# Editing a nanobody against a CULT domain-containing protein

The target is a CULT domain-containing protein from Desulfobacterales.

Target sequence: MLNSFVEDETEDNLSDQEEYIFCRQCHNMITTPAERIEVRGSHRHTFANPHGIVFEIGCFRTVKGCGHAGPVSTDFSWFSGFSWRIAVCIKCLTHLGWLFASPDQGHFHGLILDRLITQ

Starting nanobody binder, numbered sequentially along its chain: QVQLQESGGGLVQAGGSLRLSCAASGTTSSSVLAGWYRQAPGKERELVAGIALGGSTKYADSVKSRFTISRDNAKNTVYLQMNSLKPEDTAVYYCAALFQSEYYQEYWGQGTQVTVSS

All structures and outcomes here are computed, so better and worse refer to predictions and not to measured affinities.

## Trial 1: Val32 to Asn

Q: What happens when the binder's CDR1 takes the edit Val32 to Asn?

A: The design is predicted to bind worse than the start, which remains the running best. Valine rests against target Gly70, whereas asparagine only grazes Gly70 and Pro71. Binder Tyr104 also gains contact with target Ile86 but loses its hydrogen bond to Trp84. A polar amide probably fits this patch less well than a compact nonpolar group.

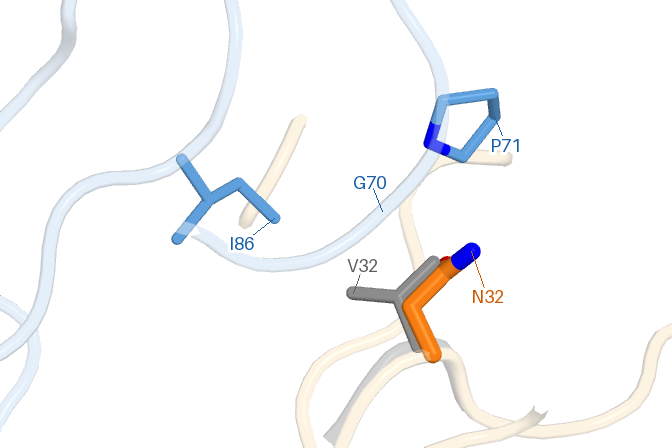
Val32 to Asn, with the old side chain in gray, the new one in orange and target Gly70, Pro71 and Ile86 in blue. These views use one predicted model apiece and draw its polar contacts as dashes; the discussion ignores those that don't recur across predictions.

## Trial 2: Glu106 to Tyr

Q: How does the binder fare with Glu106 to Tyr, in CDR3?

A: It scores below the running best. Tyrosine keeps glutamate's contact with target His95, reaches Thr94 and hydrogen-bonds to the Leu93 backbone. However, binder Tyr104 leaves target Trp78, and binder Gln105 loses its hydrogen bond to target Asn49. These losses along the loop may outweigh the local gains.

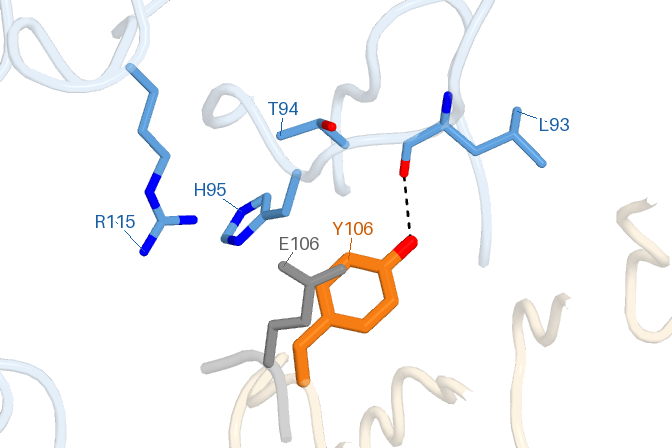
Glu106 to Tyr, shown with target Leu93, Thr94, His95 and Arg115.

## Trial 3: Tyr104 to Trp

Q: What does a larger ring, Tyr104 to Trp, do in the binder's CDR3?

A: Predicted affinity decreases. Tyrosine lies against target Asn49, Trp78, Trp84 and Trp98 and hydrogen-bonds to Trp84. Tryptophan adds contact with target Phe55, Ile86 and His95 but lacks that bond.

Hydrogen bonds from binder Arg45 to target Gln25 and from binder Gln105 to target Asn49 also disappear, as does binder Leu33's contact with target Ala69. The bigger ring seems to fit only by disturbing the wider interface.

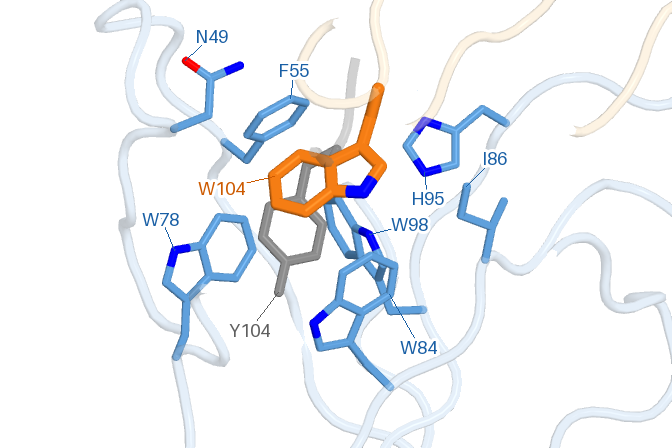
Tyr104 to Trp among target Asn49, Phe55, Trp78, Trp84, Ile86, His95 and Trp98.

## Trial 4: Lys58 to Tyr

Q: What follows from Lys58 to Tyr, in the binder's CDR2?

A: The edit is strongly disfavored by the calculation. Lysine lies along target Lys91 and Leu93 and hydrogen-bonds to the Ile90 backbone. Tyrosine keeps only Leu93, and the bond from binder Gln105 to target Asn49 is lost too. A rigid ring probably cannot follow the path of lysine's flexible chain.

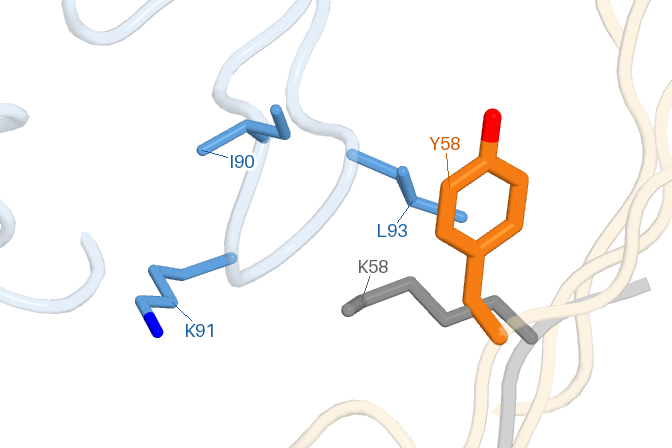
Lys58 to Tyr beside target Ile90, Lys91 and Leu93.

## Trial 5: Lys58 to Ser

Q: How does a small polar residue, Lys58 to Ser, do at the same binder position?

A: The design scores far below the running best. Serine makes no lasting contact with the target, giving up lysine's interactions with Ile90, Lys91 and Leu93. Its hydroxyl can form hydrogen bonds, but the side chain is apparently too short to span the gap.

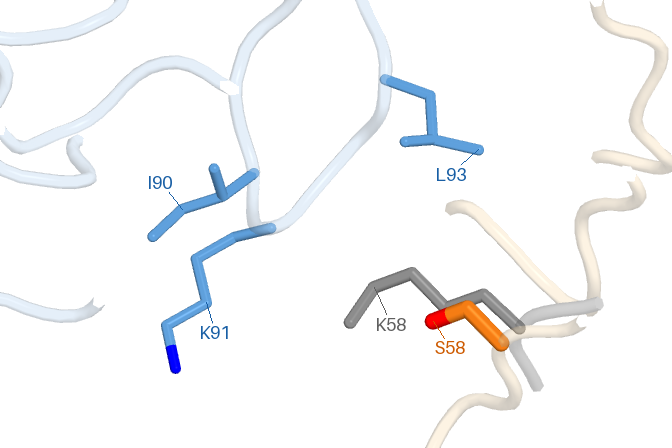
Lys58 to Ser, with target Ile90, Lys91 and Leu93.

## Trial 6: Leu33 to His

Q: What is the effect of Leu33 to His, in the binder's CDR1?

A: Predicted affinity decreases sharply. Leucine sits on a hydrophobic patch formed by target Ala69, Val88 and Leu93, of which histidine retains only Val88. A flat, polar ring is likely a poor match for these aliphatic side chains.

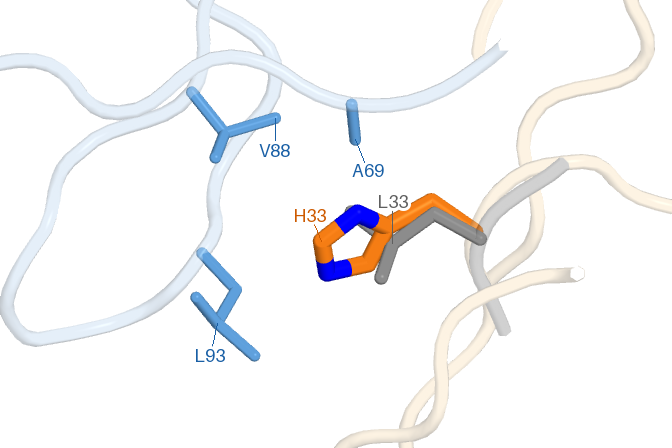
Leu33 to His near target Ala69, Val88 and Leu93.

## Trial 7: Leu98 to Trp

Q: How does the calculation treat Leu98 to Trp, in the binder's CDR3?

A: It disfavors the edit. Leucine touches target Ile86 and His95, while tryptophan keeps only His95. The backbone hydrogen bond to target Asn49 passes from binder Tyr103 to Tyr104, and binder Leu33 loses target Ala69. This suggests that the added bulk shifts the loop.

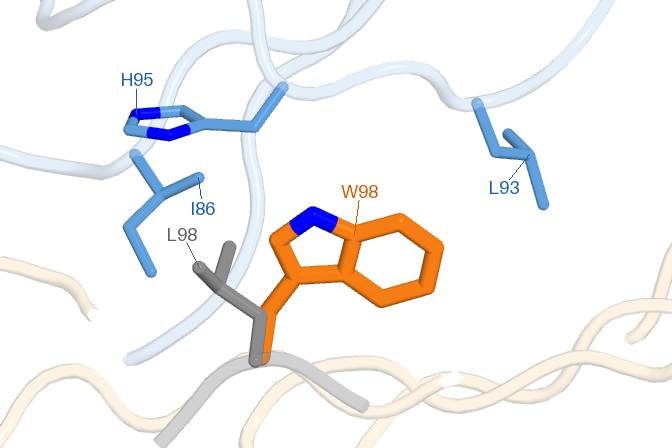
Leu98 to Trp, shown with target Ile86, Leu93 and His95.

## Trial 8: Leu98 to Pro

Q: And what about Leu98 to Pro at that binder position?

A: The design is predicted to bind far worse. It cannot be placed reliably on the target, so there are no contacts to compare with leucine's on target Ile86 and His95. Proline restricts the backbone and removes its amide hydrogen, which might distort the base of CDR3.

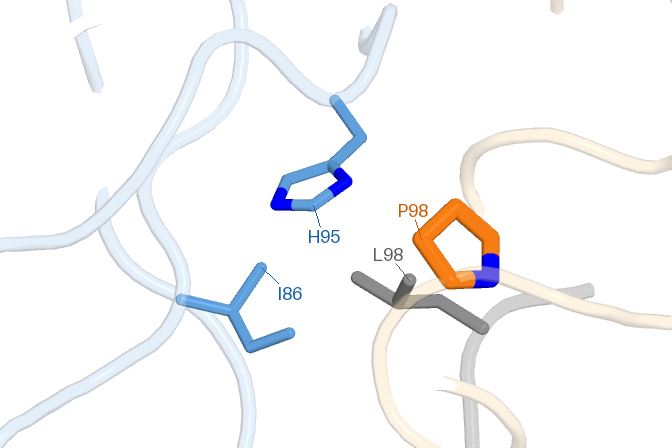
Leu98 to Pro, with target Ile86 and His95.

## Trial 9: Gln100 to Phe

Q: Where does Gln100 to Phe, further along CDR3, leave the binder?

A: It scores far below the running best, still the starting design. Glutamine contacts target Pro71 and Trp84, and phenylalanine trades Trp84 for Ser73. Binder Tyr103 and Gln105 lose their hydrogen bonds to target Asn49, and binder Leu33 leaves target Ala69. The ring may push CDR3 out of place, at a cost that Gln105's new contact with target Ile53 does not repay.

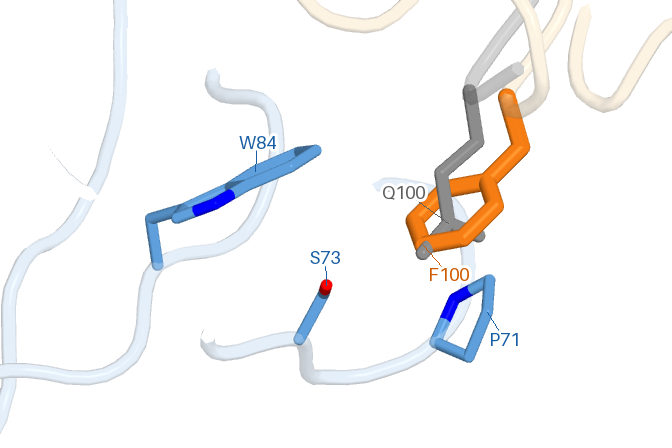
Gln100 to Phe near target Pro71, Ser73 and Trp84.

## Trial 10: Ala52 to Phe

Q: What happens with Ala52 to Phe, in the binder's CDR2?

A: Predicted affinity increases, and this design becomes the running best. Alanine has no lasting target contact, whereas phenylalanine reaches target Ala69, which binder Leu33 now releases. The ring probably extends the nonpolar interface from a position that contributed little before.

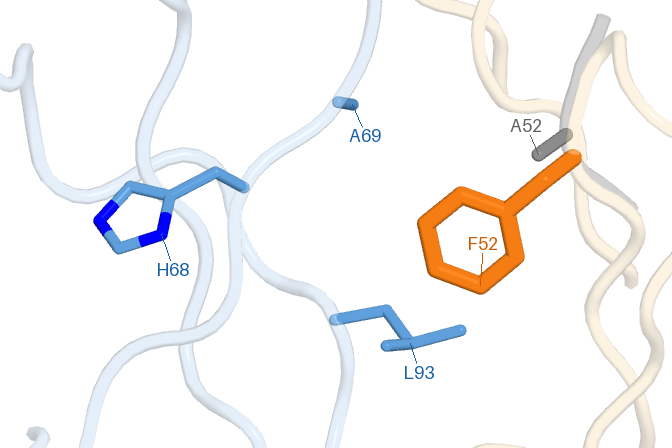
Ala52 to Phe beside target His68, Ala69 and Leu93.

## Trial 11: Leu33 to Asp

Q: With Phe52 carried forward, how does the binder respond to Leu33 to Asp in CDR1?

A: It is predicted to bind far worse. Leucine contacts target Val88 and Leu93, but the aspartate design yields no trustworthy arrangement of the complex, so contacts cannot explain the result. Burying a negative charge against a hydrophobic patch is a plausible cause.

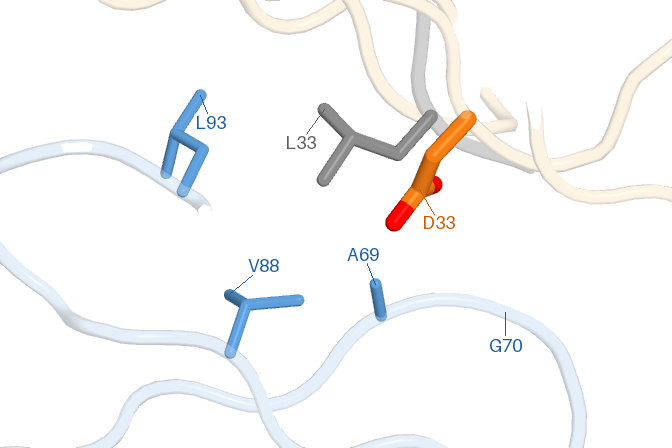
Leu33 to Asp, with target Ala69, Gly70, Val88 and Leu93.

## Trial 12: Tyr103 to Asp

Q: What does Tyr103 to Asp do in the binder's CDR3?

A: The calculation strongly disfavors it. Tyrosine lies against target Pro50, Asp75 and Phe76, and its backbone hydrogen-bonds to Asn49. Aspartate holds none of these, and binder Glu106 also loses target His95. Removing the ring likely costs nonpolar contact, and the new charge may be repelled by target Asp75.

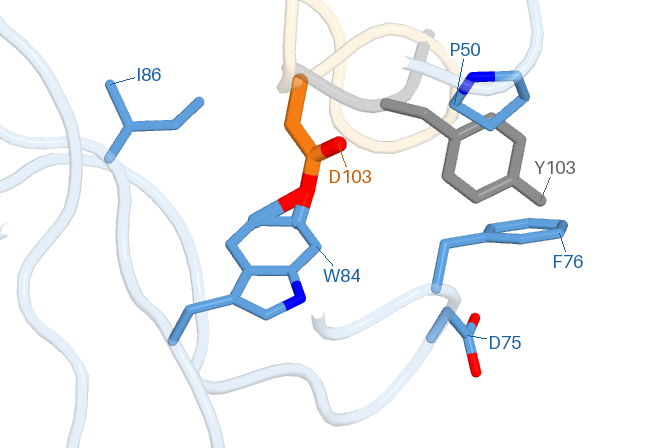
Tyr103 to Asp, shown with target Pro50, Asp75, Phe76, Trp84 and Ile86.

## Trial 13: Lys58 to Met

Q: How does an uncharged chain, Lys58 to Met, compare in the binder's CDR2?

A: It scores below the running best. Lysine here touches target Lys91 and Leu93, while methionine keeps only Leu93. A salt bridge from binder Glu106 to target Arg115 also disappears. Like tyrosine and serine, methionine misses target Lys91, suggesting that lysine's reach and charged tip matter together.

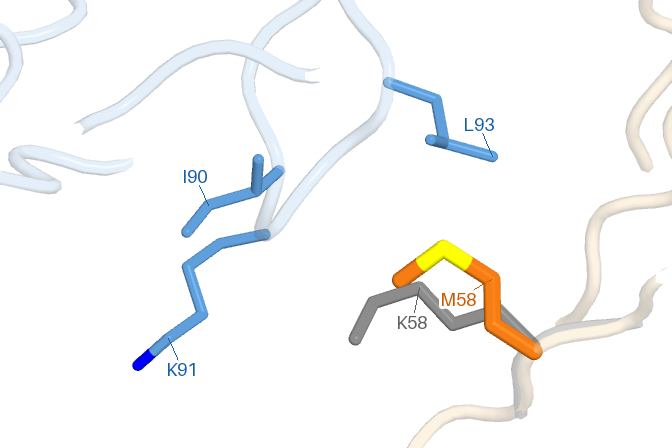
Lys58 to Met near target Ile90, Lys91 and Leu93.

## Trial 14: Leu33 to Arg

Q: What comes of Leu33 to Arg, in the binder's CDR1?

A: Predicted affinity decreases. Arginine keeps contact with target Leu93 and hydrogen-bonds to its backbone, and binder Phe52 now touches Leu93 as well. Yet leucine's contact with target Val88 is gone. The new bond may only partly offset that loss and the cost of placing a charge on a nonpolar surface.

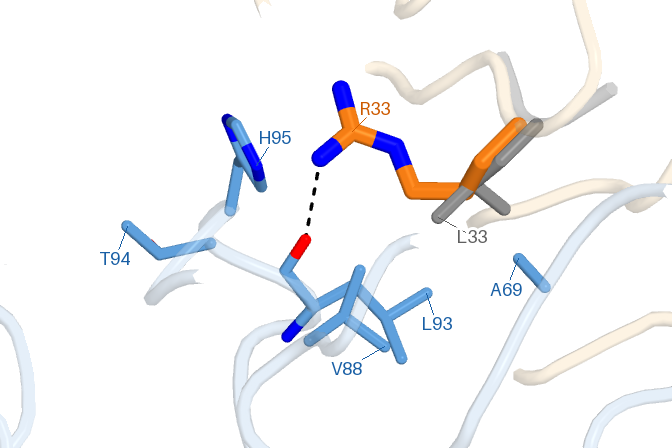
Leu33 to Arg, with target Ala69, Val88, Leu93, Thr94 and His95.

## Trial 15: Tyr104 to Gly

Q: What happens when Tyr104 to Gly removes a side chain from the binder's CDR3?

A: The design is predicted to bind better and becomes the running best. Tyrosine contacts target Asn49, Trp78, Trp84 and Trp98, with hydrogen bonds to Trp84 and the Phe76 backbone. Glycine merely brushes Trp84 and Ile86.

Its neighbors rearrange: binder Glu102 takes over from Tyr103 both the backbone bond to target Asn49 and the contact with Pro50. Binder Phe52 gains target Leu93, while binder Glu106 loses target His95. Glycine's own contacts do not explain the gain, but its flexibility may let the loop settle into a better position.

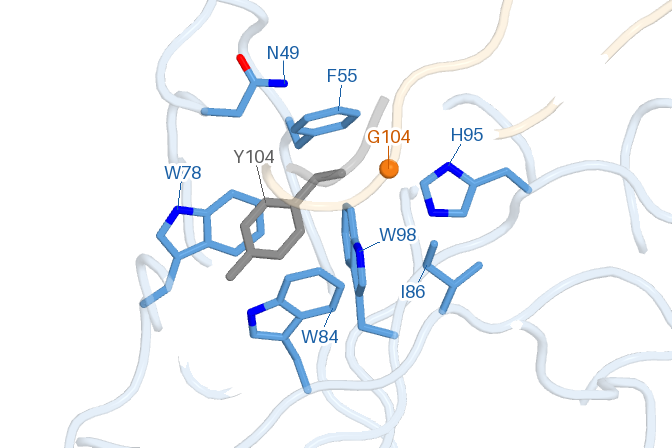
Tyr104 to Gly among target Asn49, Phe55, Trp78, Trp84, Ile86, His95 and Trp98.

## Trial 16: Leu33 to Tyr

Q: In a binder carrying Phe52 and Gly104, what is the effect of Leu33 to Tyr in CDR1?

A: Predicted affinity decreases steeply. Tyrosine retains target Leu93 but not Val88, and binder Val32 loses contact with target Ala69. As with the other replacements here, the likely problem is a failure to match leucine's compact fit across Val88 and Leu93 together.

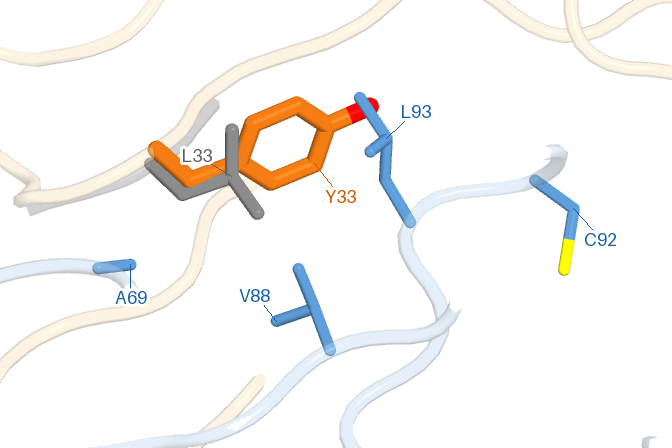
Leu33 to Tyr beside target Ala69, Val88, Cys92 and Leu93.

## Trial 17: Phe99 to Asn

Q: How does the binder fare with Phe99 to Asn, in CDR3?

A: It scores about level with the running best, and the edit is not kept. Both side chains only skim target Ile86. A position so little involved in the interface can presumably change chemistry with little effect on predicted binding.

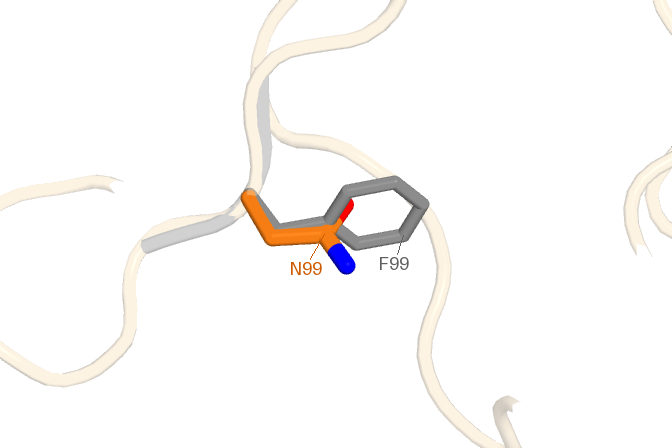
Phe99 to Asn, with no target residue near enough to be drawn.

## Trial 18: Glu102 to Pro

Q: What follows from Glu102 to Pro, in the binder's CDR3?

A: The edit is favored by the calculation and joins the running best. Proline keeps glutamate's contacts with target Pro50 and Phe76, but leaves His51 and gives up the hydrogen bonds to His51 and Asn49. Binder Ser101 now bonds to target His51, and the backbone of binder Gly104 to target Asn49. Proline may steady a loop shape that lets its neighbors supply these bonds while its ring covers a nonpolar surface.

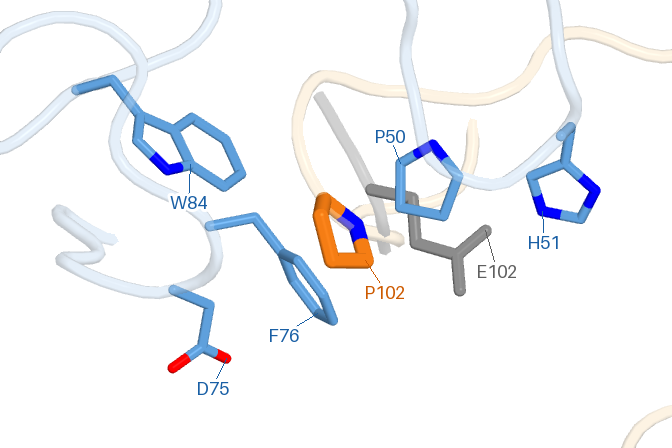
Glu102 to Pro, shown with target Pro50, His51, Asp75, Phe76 and Trp84.

## Trial 19: Gly104 to Thr

Q: What does a small side chain, Gly104 to Thr, do in the binder's CDR3?

A: The design is predicted to bind worse, so glycine stays. Threonine contacts target Ile86, His95 and Trp98 and hydrogen-bonds to Trp98, but loses glycine's backbone bond to Asn49.

Binder Tyr103 replaces Ser101 as the partner of target His51, and binder Gln100 gains target Ile86. Meanwhile, binder Pro102 loses target Pro50, and binder Phe52 loses target Leu93. The branched side chain probably disrupts the loop shape that glycine allows.

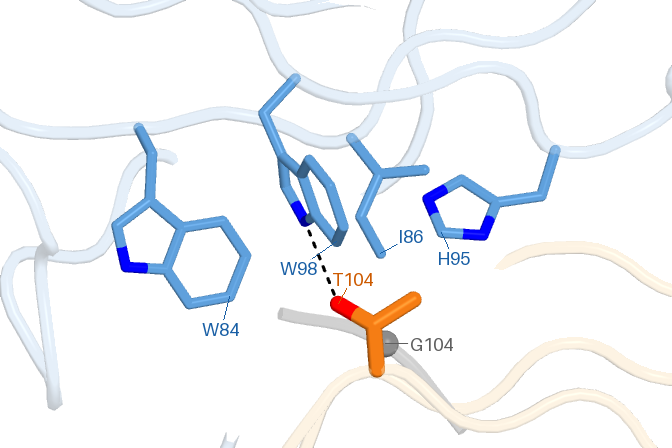
Gly104 to Thr near target Trp84, Ile86, His95 and Trp98.

## The resulting design

The overall best design carries Ala52 to Phe, Tyr104 to Gly and Glu102 to Pro. It is predicted to bind far better than the start, and its interface is modelled with confidence.

Final sequence: QVQLQESGGGLVQAGGSLRLSCAASGTTSSSVLAGWYRQAPGKERELVAGIFLGGSTKYADSVKSRFTISRDNAKNTVYLQMNSLKPEDTAVYYCAALFQSPYGQEYWGQGTQVTVSS

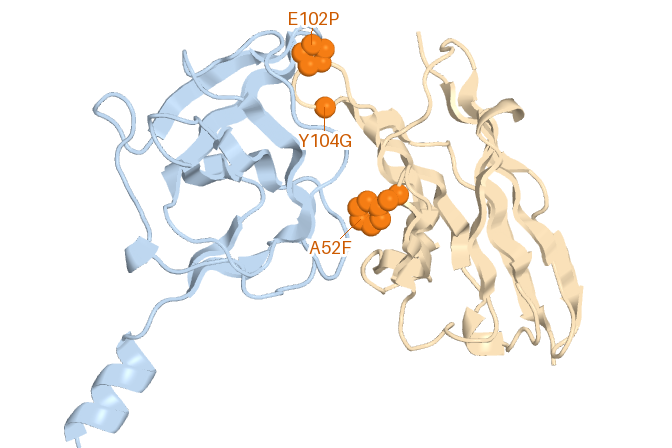
The whole final complex, with the target in pale blue, the binder in pale orange and side chains that differ from the start as orange spheres.

## What this target wants from a binder

The predictions favor nonpolar cover for target Ala69, Val88 and Leu93, supplied by leucine at binder position 33 and phenylalanine at 52, with framework Leu47 against target Cys92 and Leu93. At binder position 58 they favor lysine, which reaches target Lys91 and the Ile90 backbone. Binder Tyr37 and Arg45 add hydrogen bonds to target Cys92 and Gln25, respectively, though these framework positions are untested.

In CDR3, the predictions favor leucine at 98, glutamine at 100, proline at 102, tyrosine at 103 and glycine at 104, while 99 appears tolerant. In the final model, binder Tyr103 sits among target Phe76, Trp78, Trp84, Trp98 and Phe100, largely the aromatic pocket that binder Tyr104 occupies at the start. Proline and glycine probably help seat it there, while binder Ser101, Gly104 and Gln105 provide the hydrogen bonds to target His51 and Asn49.

The predictions disfavor charges or aromatic rings at binder position 33, replacing the lysine at 58, tryptophan or proline at 98, aromatic rings at 100 or 106, asparagine at 32, aspartate at 103 and added bulk at 104. Above all, they discourage gaining contacts for one side chain at the expense of the surrounding loop's fit and hydrogen bonds.